Researcher: Which surface does the nanobody cover on this PepSY domain-containing protein from Planctomycetia?

Target: MTTVMAAPAVTRPQAIGIAEADAVLMYGKYLHTLVLEMSLHDNGWHLEYRPRRDGYRTGGGPHYVIDAETGAIVSKTYYQ

Starting nanobody: EVQLQASGGGFVQPGGSLRLSCAASGYTDGIYSMGWFRQAPGKEREFVSAIYVVIGTTTYYADSVKGRFTISRDNSKNTVYLQMNSLRAEDTATYYCAPVAALVRDTDDDEYYYWGQGTQVTVSS

The predicted pose of the binder on its target:
């Protein structure tokens, strides 16, 4: 039996927009070198910007958790 | 889910101009930031320009095109443009548009980018 969950108030594109607005302040000219992995969890949208596997840069990019109902950034972490 | 279509390429003389278009389809909610990339034969894809439209408009350009190319967006048409002026032979390439923060499905074998077919720009005498 397939359970249908209610869609979150903050959509995937909206969560991406919120994360980009913050990330561009710190990573603007390097953001194009990163790829985004995201998923919806119980505590919100998880978004992780990380280097491409074939290695334009070493190190990480920012990681966000965004409340799927309010759009607030409930946590953010920068990786090196 | 998002499909991107680059168009507007062609043949042009050095010093000439072209305007590329990138149309997104598949959704109208929210606005992805968009990037232009190019690839010449035998070279790696390289970044050309990006536009971020989540806190006002912020644009970035590769050094090699800064001052000659202008990226812009028409929100009413969900379309991003690249105005290319003062074109040079070294601008010859296939041009692609993609979301700047391209979505990657987590597989060791694949990275998913919403790269459509590119549009060919040839700058020759």
């Amino acid at each position: 039996m397939t359970t249908v969950m209610a869609a979150p108030a903050v959509t995937r594109p909206q969560a991406i927009g919120i994360a980009e607005a913050d990330a561009v302040l710190m990573y603007g000219k390097y953001l194009h070198t990163l790829v985004l992995e995201m998923s919806l969890h119980d505590n919100g949208w998880h978004l992780e910007y990380r280097p491409r596997r074939d290695g334009y840069r070493t190190g990480g990019g920012p990681h966000y958790v965004i409340d799927a109902e309010t759009g607030a950034i409930v946590s953010k972490t920068y990786y090196q | 889910e998002v499909q991107l279509q680059a168009s507007g390429g062609g043949f042009v003389q050095p010093g000439g101009s072209l305007r590329l278009s990138c149309a997104a389809s598949g959704y109208t909610d929210g606005i992805y930031s968009m990037g232009w990339f190019r690839q010449a034969p035998g070279k790696e894809r390289e970044f050309v320009s990006a536009i971020y439209v989540v806190i006002g408009t912020t644009t970035y350009y590769a050094d090699s095109v800064k001052g000659r190319f202008t990226i812009s967006r028409d929100n009413s048409k969900n379309t991003v443009y690249l105005q290319m002026n003062s074109l040079r032979a070294e601008d010859t390439a296939t041009y692609y548009c993609a979301p700047v923060a391209a979505l990657v499905r987590d597989t060791d074998d694949d990275e998913y980018y919403y790269w459509g077919q590119g549009t060919q720009v040839t700058v020759s005498s």

Modeller: The site spans helices, neighbouring strands and loops. All structures and binding changes here are computed predictions, not laboratory measurements. Numbering is sequential along each chain, without an antibody scheme.

Researcher: The first candidate is Tyr52→His/Asp109→Leu, in CDR2 and CDR3. What do the original residues touch?

Modeller: That is unknown, as the starting nanobody has no reliable placement. The candidate comes out behind in the prediction and is also unplaced, so contacts offer no explanation.

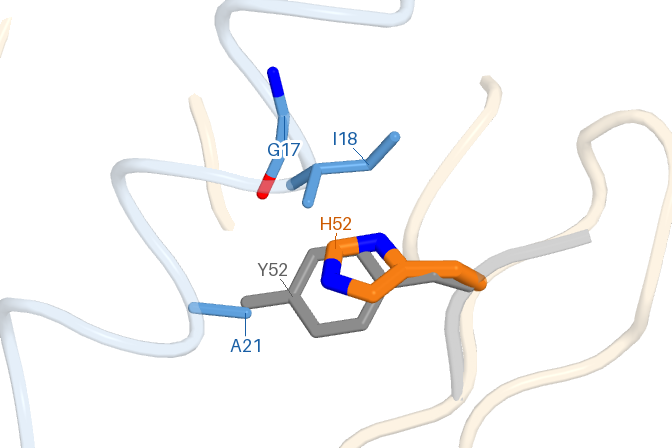
Tyr52→His overlaid near target Gly17, Ile18 and Ala21, with old side chains gray, new ones orange and target residues blue. The close-ups each come from a single predicted structure, whose polar contacts are dashed; only those that persist from model to model count as bonds in the text.

Researcher: What about Val100→His/Asp108→Tyr/Glu111→Asp, all in CDR3?

Modeller: Predicted affinity is lower, with no dependable pose before or after.

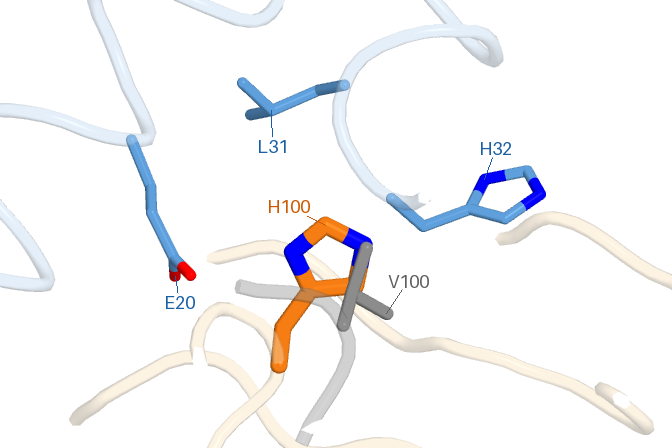
Val100→His beside target Glu20, Leu31 and His32.

Researcher: And Tyr52→Leu alone?

Modeller: It is predicted to be deleterious. The aromatic ring may matter, but the docking remains too uncertain to say why.

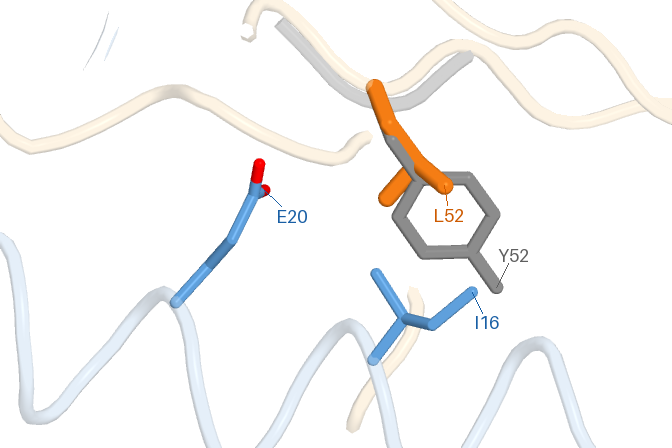
Tyr52→Leu overlaid near target Ile16 and Glu20.

Researcher: How does Tyr27→Met/Val100→Phe/Ala101→Lys fare, spanning CDR1 and CDR3?

Modeller: This candidate is predicted to bind more weakly. It too lacks a clear pose, so the starting sequence remains the current lead.

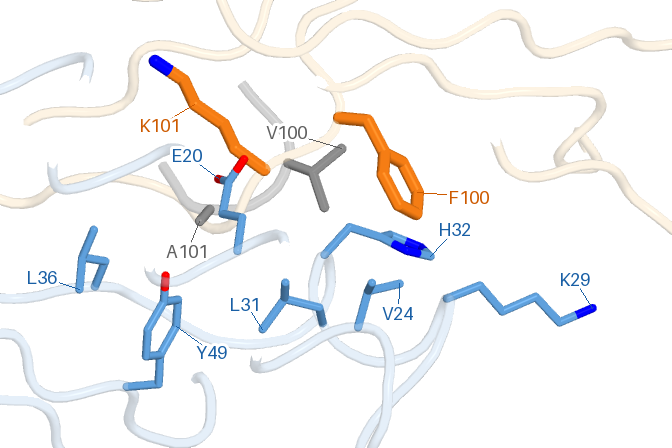
Val100→Phe/Ala101→Lys near target Glu20, Leu31, His32 and Tyr49.

Researcher: What does Ala102→Pro do in CDR3?

Modeller: It comes out ahead in the prediction and becomes the current lead. A credible pose appears, with Pro102 against target Val35 and a backbone hydrogen bond to target Leu36. Proline restricts the backbone, probably holding the loop in a shape that suits this strand.

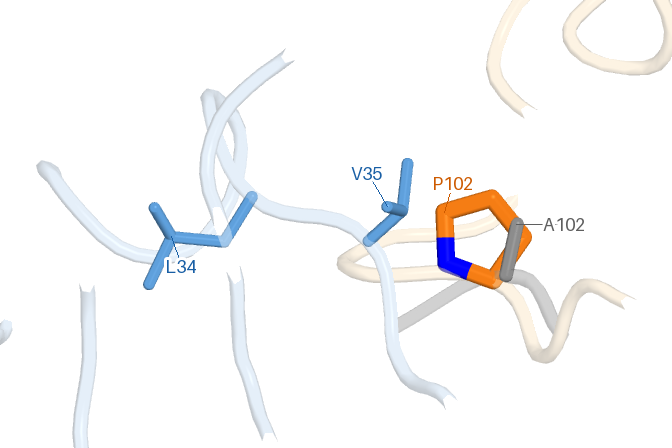
Ala102→Pro beside target Leu34 and Val35.

Researcher: Then Val104→Pro, in the same loop?

Modeller: Val104 touches target Val35 and Glu37 and pairs its backbone with target Leu36. Predicted affinity is much lower, and the pose becomes unreliable. Proline has no amide hydrogen and may disrupt the strand pairing in this arrangement.

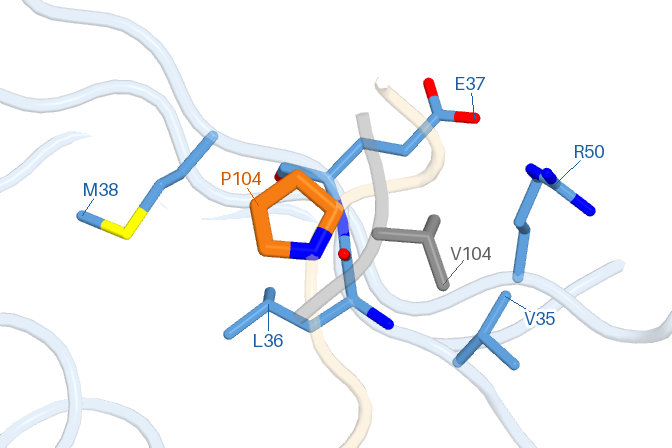
Val104→Pro overlaid near target Val35, Leu36 and Glu37.

Researcher: What about Tyr52→Lys/Leu103→Phe/Asp110→Tyr?

Modeller: Tyr52 rests on target Glu20, Val24 and Leu31, and Leu103 on target Leu36 and Met38. Asp110 touches target Val35 and forms a salt bridge with target Arg52. The candidate falls far behind in the prediction, without a trustworthy pose. Disturbed packing or the missing acid could each contribute.

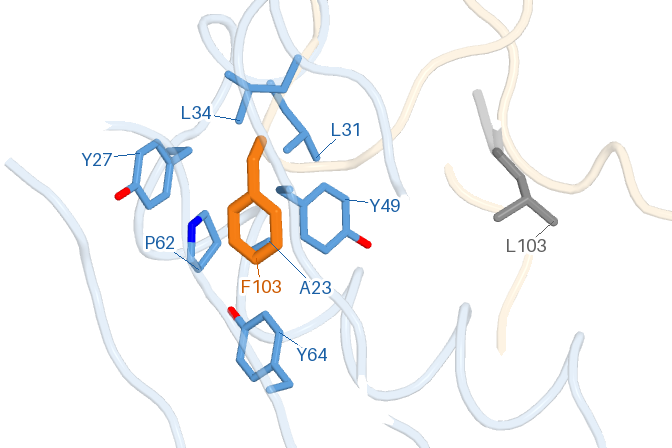
Leu103→Phe overlaid near target Leu31, Leu34 and Tyr49.

Researcher: And Val100→Tyr/Leu103→Met?

Modeller: Val100 lies against target Leu31 and His32, and Leu103 against the target strand. The pair is predicted to be strongly deleterious, leaving the placement uncertain. Tyrosine may crowd that spot, though its effect cannot be separated from the methionine's.

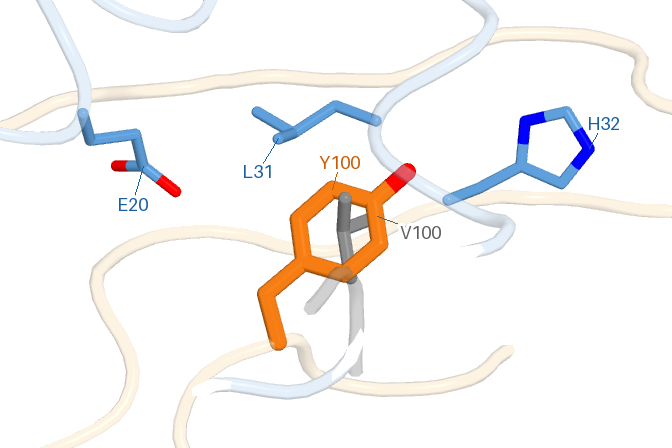
Val100→Tyr overlaid near target Glu20, Leu31 and His32.

Researcher: How about Ser33→Asp/Pro102→Leu/Asp109→Glu?

Modeller: Ser33 in CDR1 hydrogen-bonds to target Glu20, Pro102 meets target Val35 and Leu36, and Asp109 has no consistent partner. Binding is predicted to be weaker, with no settled pose. Plausibly the loop loosens without proline, or Asp33 repels target Glu20.

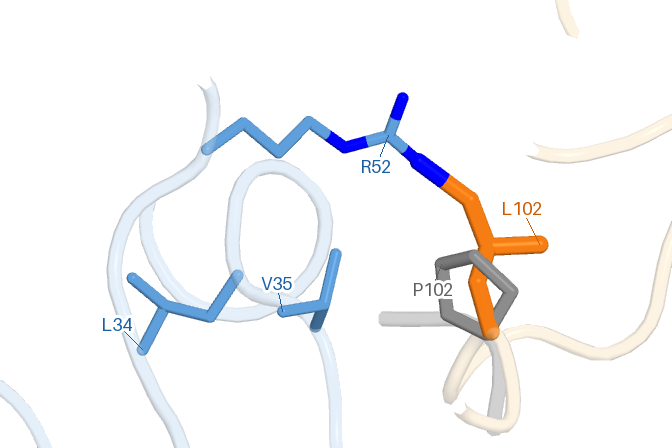
Pro102→Leu near target Leu34, Val35 and Arg52.

Researcher: What happens with Tyr52→Phe?

Modeller: Tyr52 still contacts target Glu20, Val24 and Leu31. The mutation is predicted to be beneficial and joins the current lead. Phe52 keeps the latter two contacts, while binder Tyr32 gains one with target Gly17. The ring seems sufficient for this nonpolar patch, with the hydroxyl dispensable in this pose.

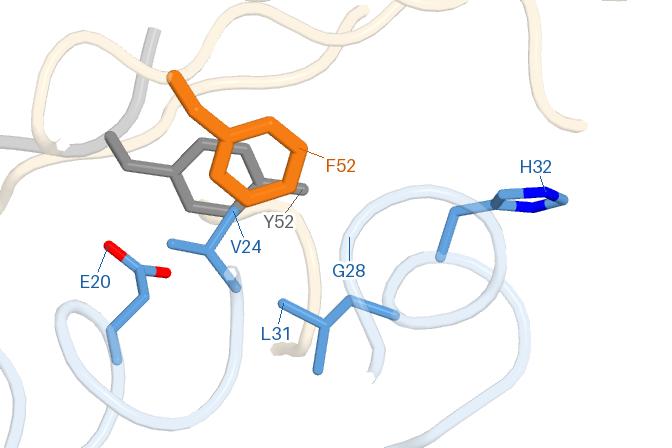
Tyr52→Phe among target Glu20, Val24 and Leu31.

Researcher: And Val100→Ala/Thr107→Asp?

Modeller: Val100 leans on target Leu31 and His32, while Thr107 in CDR3 makes no lasting contact. Predicted affinity drops sharply, and no pose is dependable. Reduced packing in this arrangement or the added charge might be responsible.

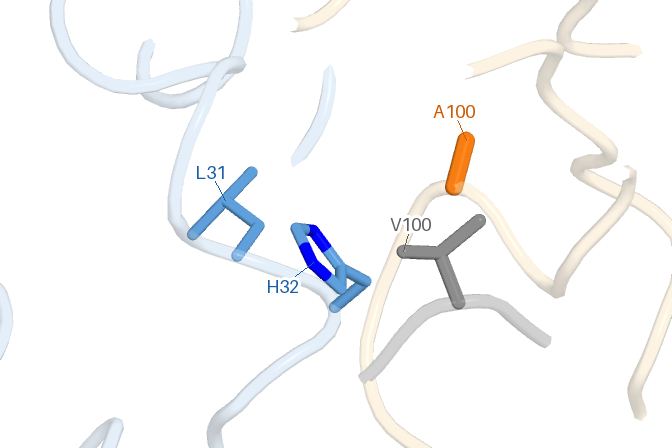
Val100→Ala beside target Leu31 and His32.

Researcher: What of Phe52→Met/Val104→Leu?

Modeller: Phe52 covers target Val24 and Leu31, while Val104 touches target Val35 and pairs with the backbone of target Leu36. The candidate is predicted to bind far more weakly and loses its defined placement. Both replacements are hydrophobic, suggesting that shape also matters at one or both positions.

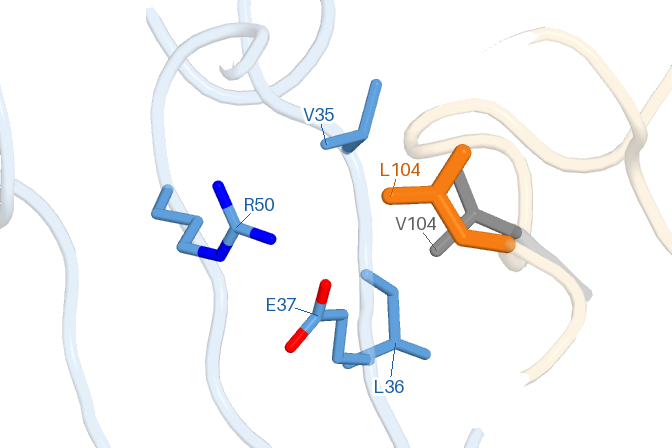
Val104→Leu near target Val35, Leu36 and Glu37.

Researcher: How does Phe52→Tyr/Val100→Ala/Val104→Pro compare?

Modeller: The outgoing residues hold the contacts just described, at target Val24, Leu31, His32, Val35 and Leu36. This combination comes out ahead in the prediction and becomes the current lead.

The pose shifts. Tyr52 keeps its packing and hydrogen-bonds to the backbone of target Gly28, Ala100 pairs backbones with target His32, and Pro104 nestles against target Arg12, Ile16, Leu36 and Met38. Binder Val54 reaches target Glu20, and framework Phe47 and Asp63 engage target Lys29, the latter through a salt bridge. Binder Ala101 leaves target Tyr49, while Pro102's hydrogen bond and Leu103's packing with target Leu36 disappear.

Only Ala100 distinguishes this sequence from the earlier Val104→Pro candidate. The smaller side chain apparently permits an arrangement in which the second proline fits.

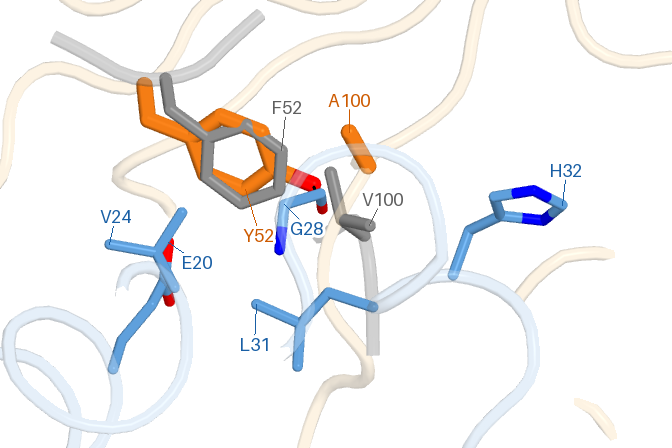
Phe52→Tyr/Val100→Ala near target Val24, Gly28, Leu31 and His32.

Researcher: What does Tyr112→Leu do in CDR3?

Modeller: Tyr112 sits against target His32. Predicted affinity is lower with leucine, which finds no stable contact, perhaps because it lacks the ring's reach and flat face.

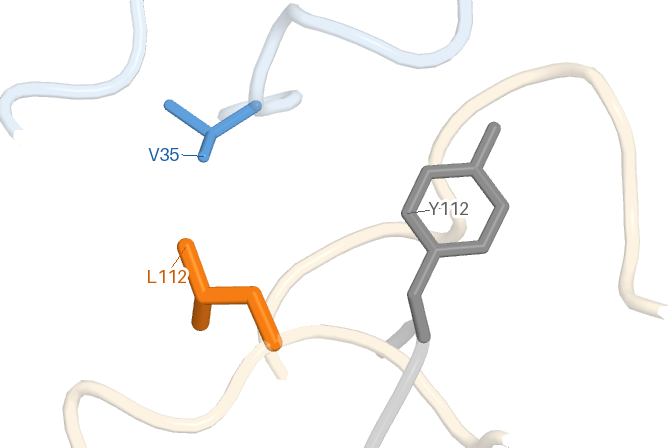
Tyr112→Leu overlaid near target Val35.

Researcher: And Tyr32→Asn/Glu111→Asp?

Modeller: Tyr32 in CDR1 lies along target Pro13, Ile16 and Gly17 and hydrogen-bonds to the Pro13 backbone. Glu111 only grazes target Arg52. The pair is predicted to be deleterious. Asn32 just brushes target Gly17 and Glu20, and Asp111 has no regular partner. Losing the ring's helix contacts is the likelier cause, though neither mutation is isolated.

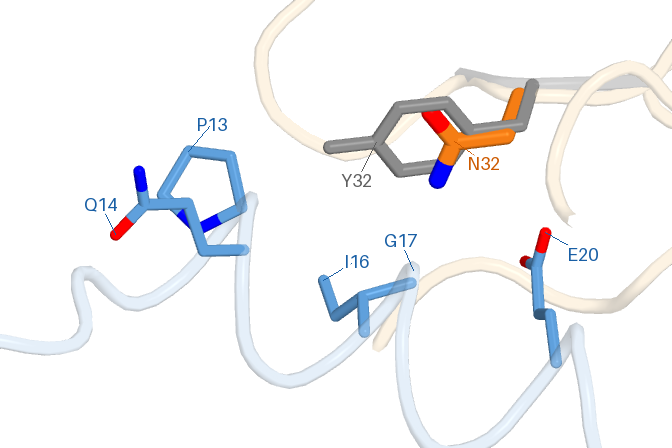
Tyr32→Asn beside target Pro13, Ile16, Gly17 and Glu20.

Researcher: What about Val53→Trp/Ile55→Val in CDR2?

Modeller: Val53 has no persistent target contact, and Ile55 touches target Ala21 and Leu25. The candidate is predicted to bind more tightly, so both mutations are kept. Trp53 likewise stays off the target, and Val55 retains only target Ala21. Binder Tyr32 gains target Glu20 and Val54 gains target Gly17, while Tyr60 stops packing against target Val24. The loops may settle differently on the helix, but the contacts do not clearly explain the gain.

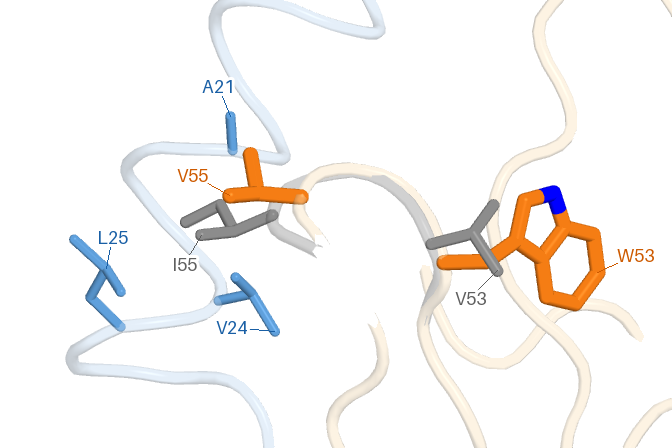
Val53→Trp/Ile55→Val near target Ala21, Val24 and Leu25.

Researcher: Which design is best overall?

Modeller: That one, carrying Val53→Trp/Ile55→Val/Val100→Ala/Ala102→Pro/Val104→Pro. It comes out far ahead of the start in the prediction, with moderate confidence in its interface.

Final nanobody: EVQLQASGGGFVQPGGSLRLSCAASGYTDGIYSMGWFRQAPGKEREFVSAIYWVVGTTTYYADSVKGRFTISRDNSKNTVYLQMNSLRAEDTATYYCAPAAPLPRDTDDDEYYYWGQGTQVTVSS

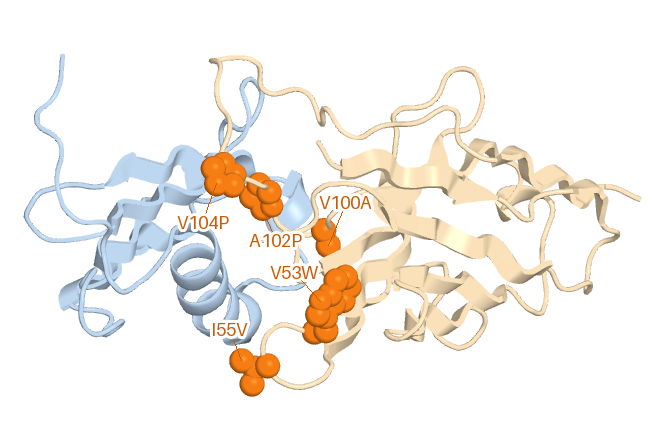
The final complex, with the target pale blue, the binder pale orange and side chains that differ from the start as orange spheres.

Researcher: What does this target want from a binder?

Modeller: The predictions favor a compact, constrained CDR3 on the target's hydrophobic surface. Binder Pro102 covers target Leu31, Leu34, Val35, Leu36 and Tyr49, and Pro104 fits beside target Ile16 and Met38 when accompanied by the small Ala100. Backbone hydrogen bonds join binder Ala100 to target His32 and binder Arg105 to target Leu36.

Along the helix, they favor aromatic rings at binder positions 32 and 52, with tyrosine hydroxyls reaching the target backbone, and small nonpolar side chains at 54 and 55. Framework Phe37 and Phe47 flank target His32. Salt bridges link binder Asp63 to target Lys29 and binder Arg105 to target Glu37, although neither is probed by mutation.

The predictions argue against nonaromatic replacements at binder positions 32, 52 and 112, bulky residues at 100, and giving up Pro102, though much of that evidence comes from combined mutations. They also disfavor Pro104 alongside Val100, so those positions are best chosen together.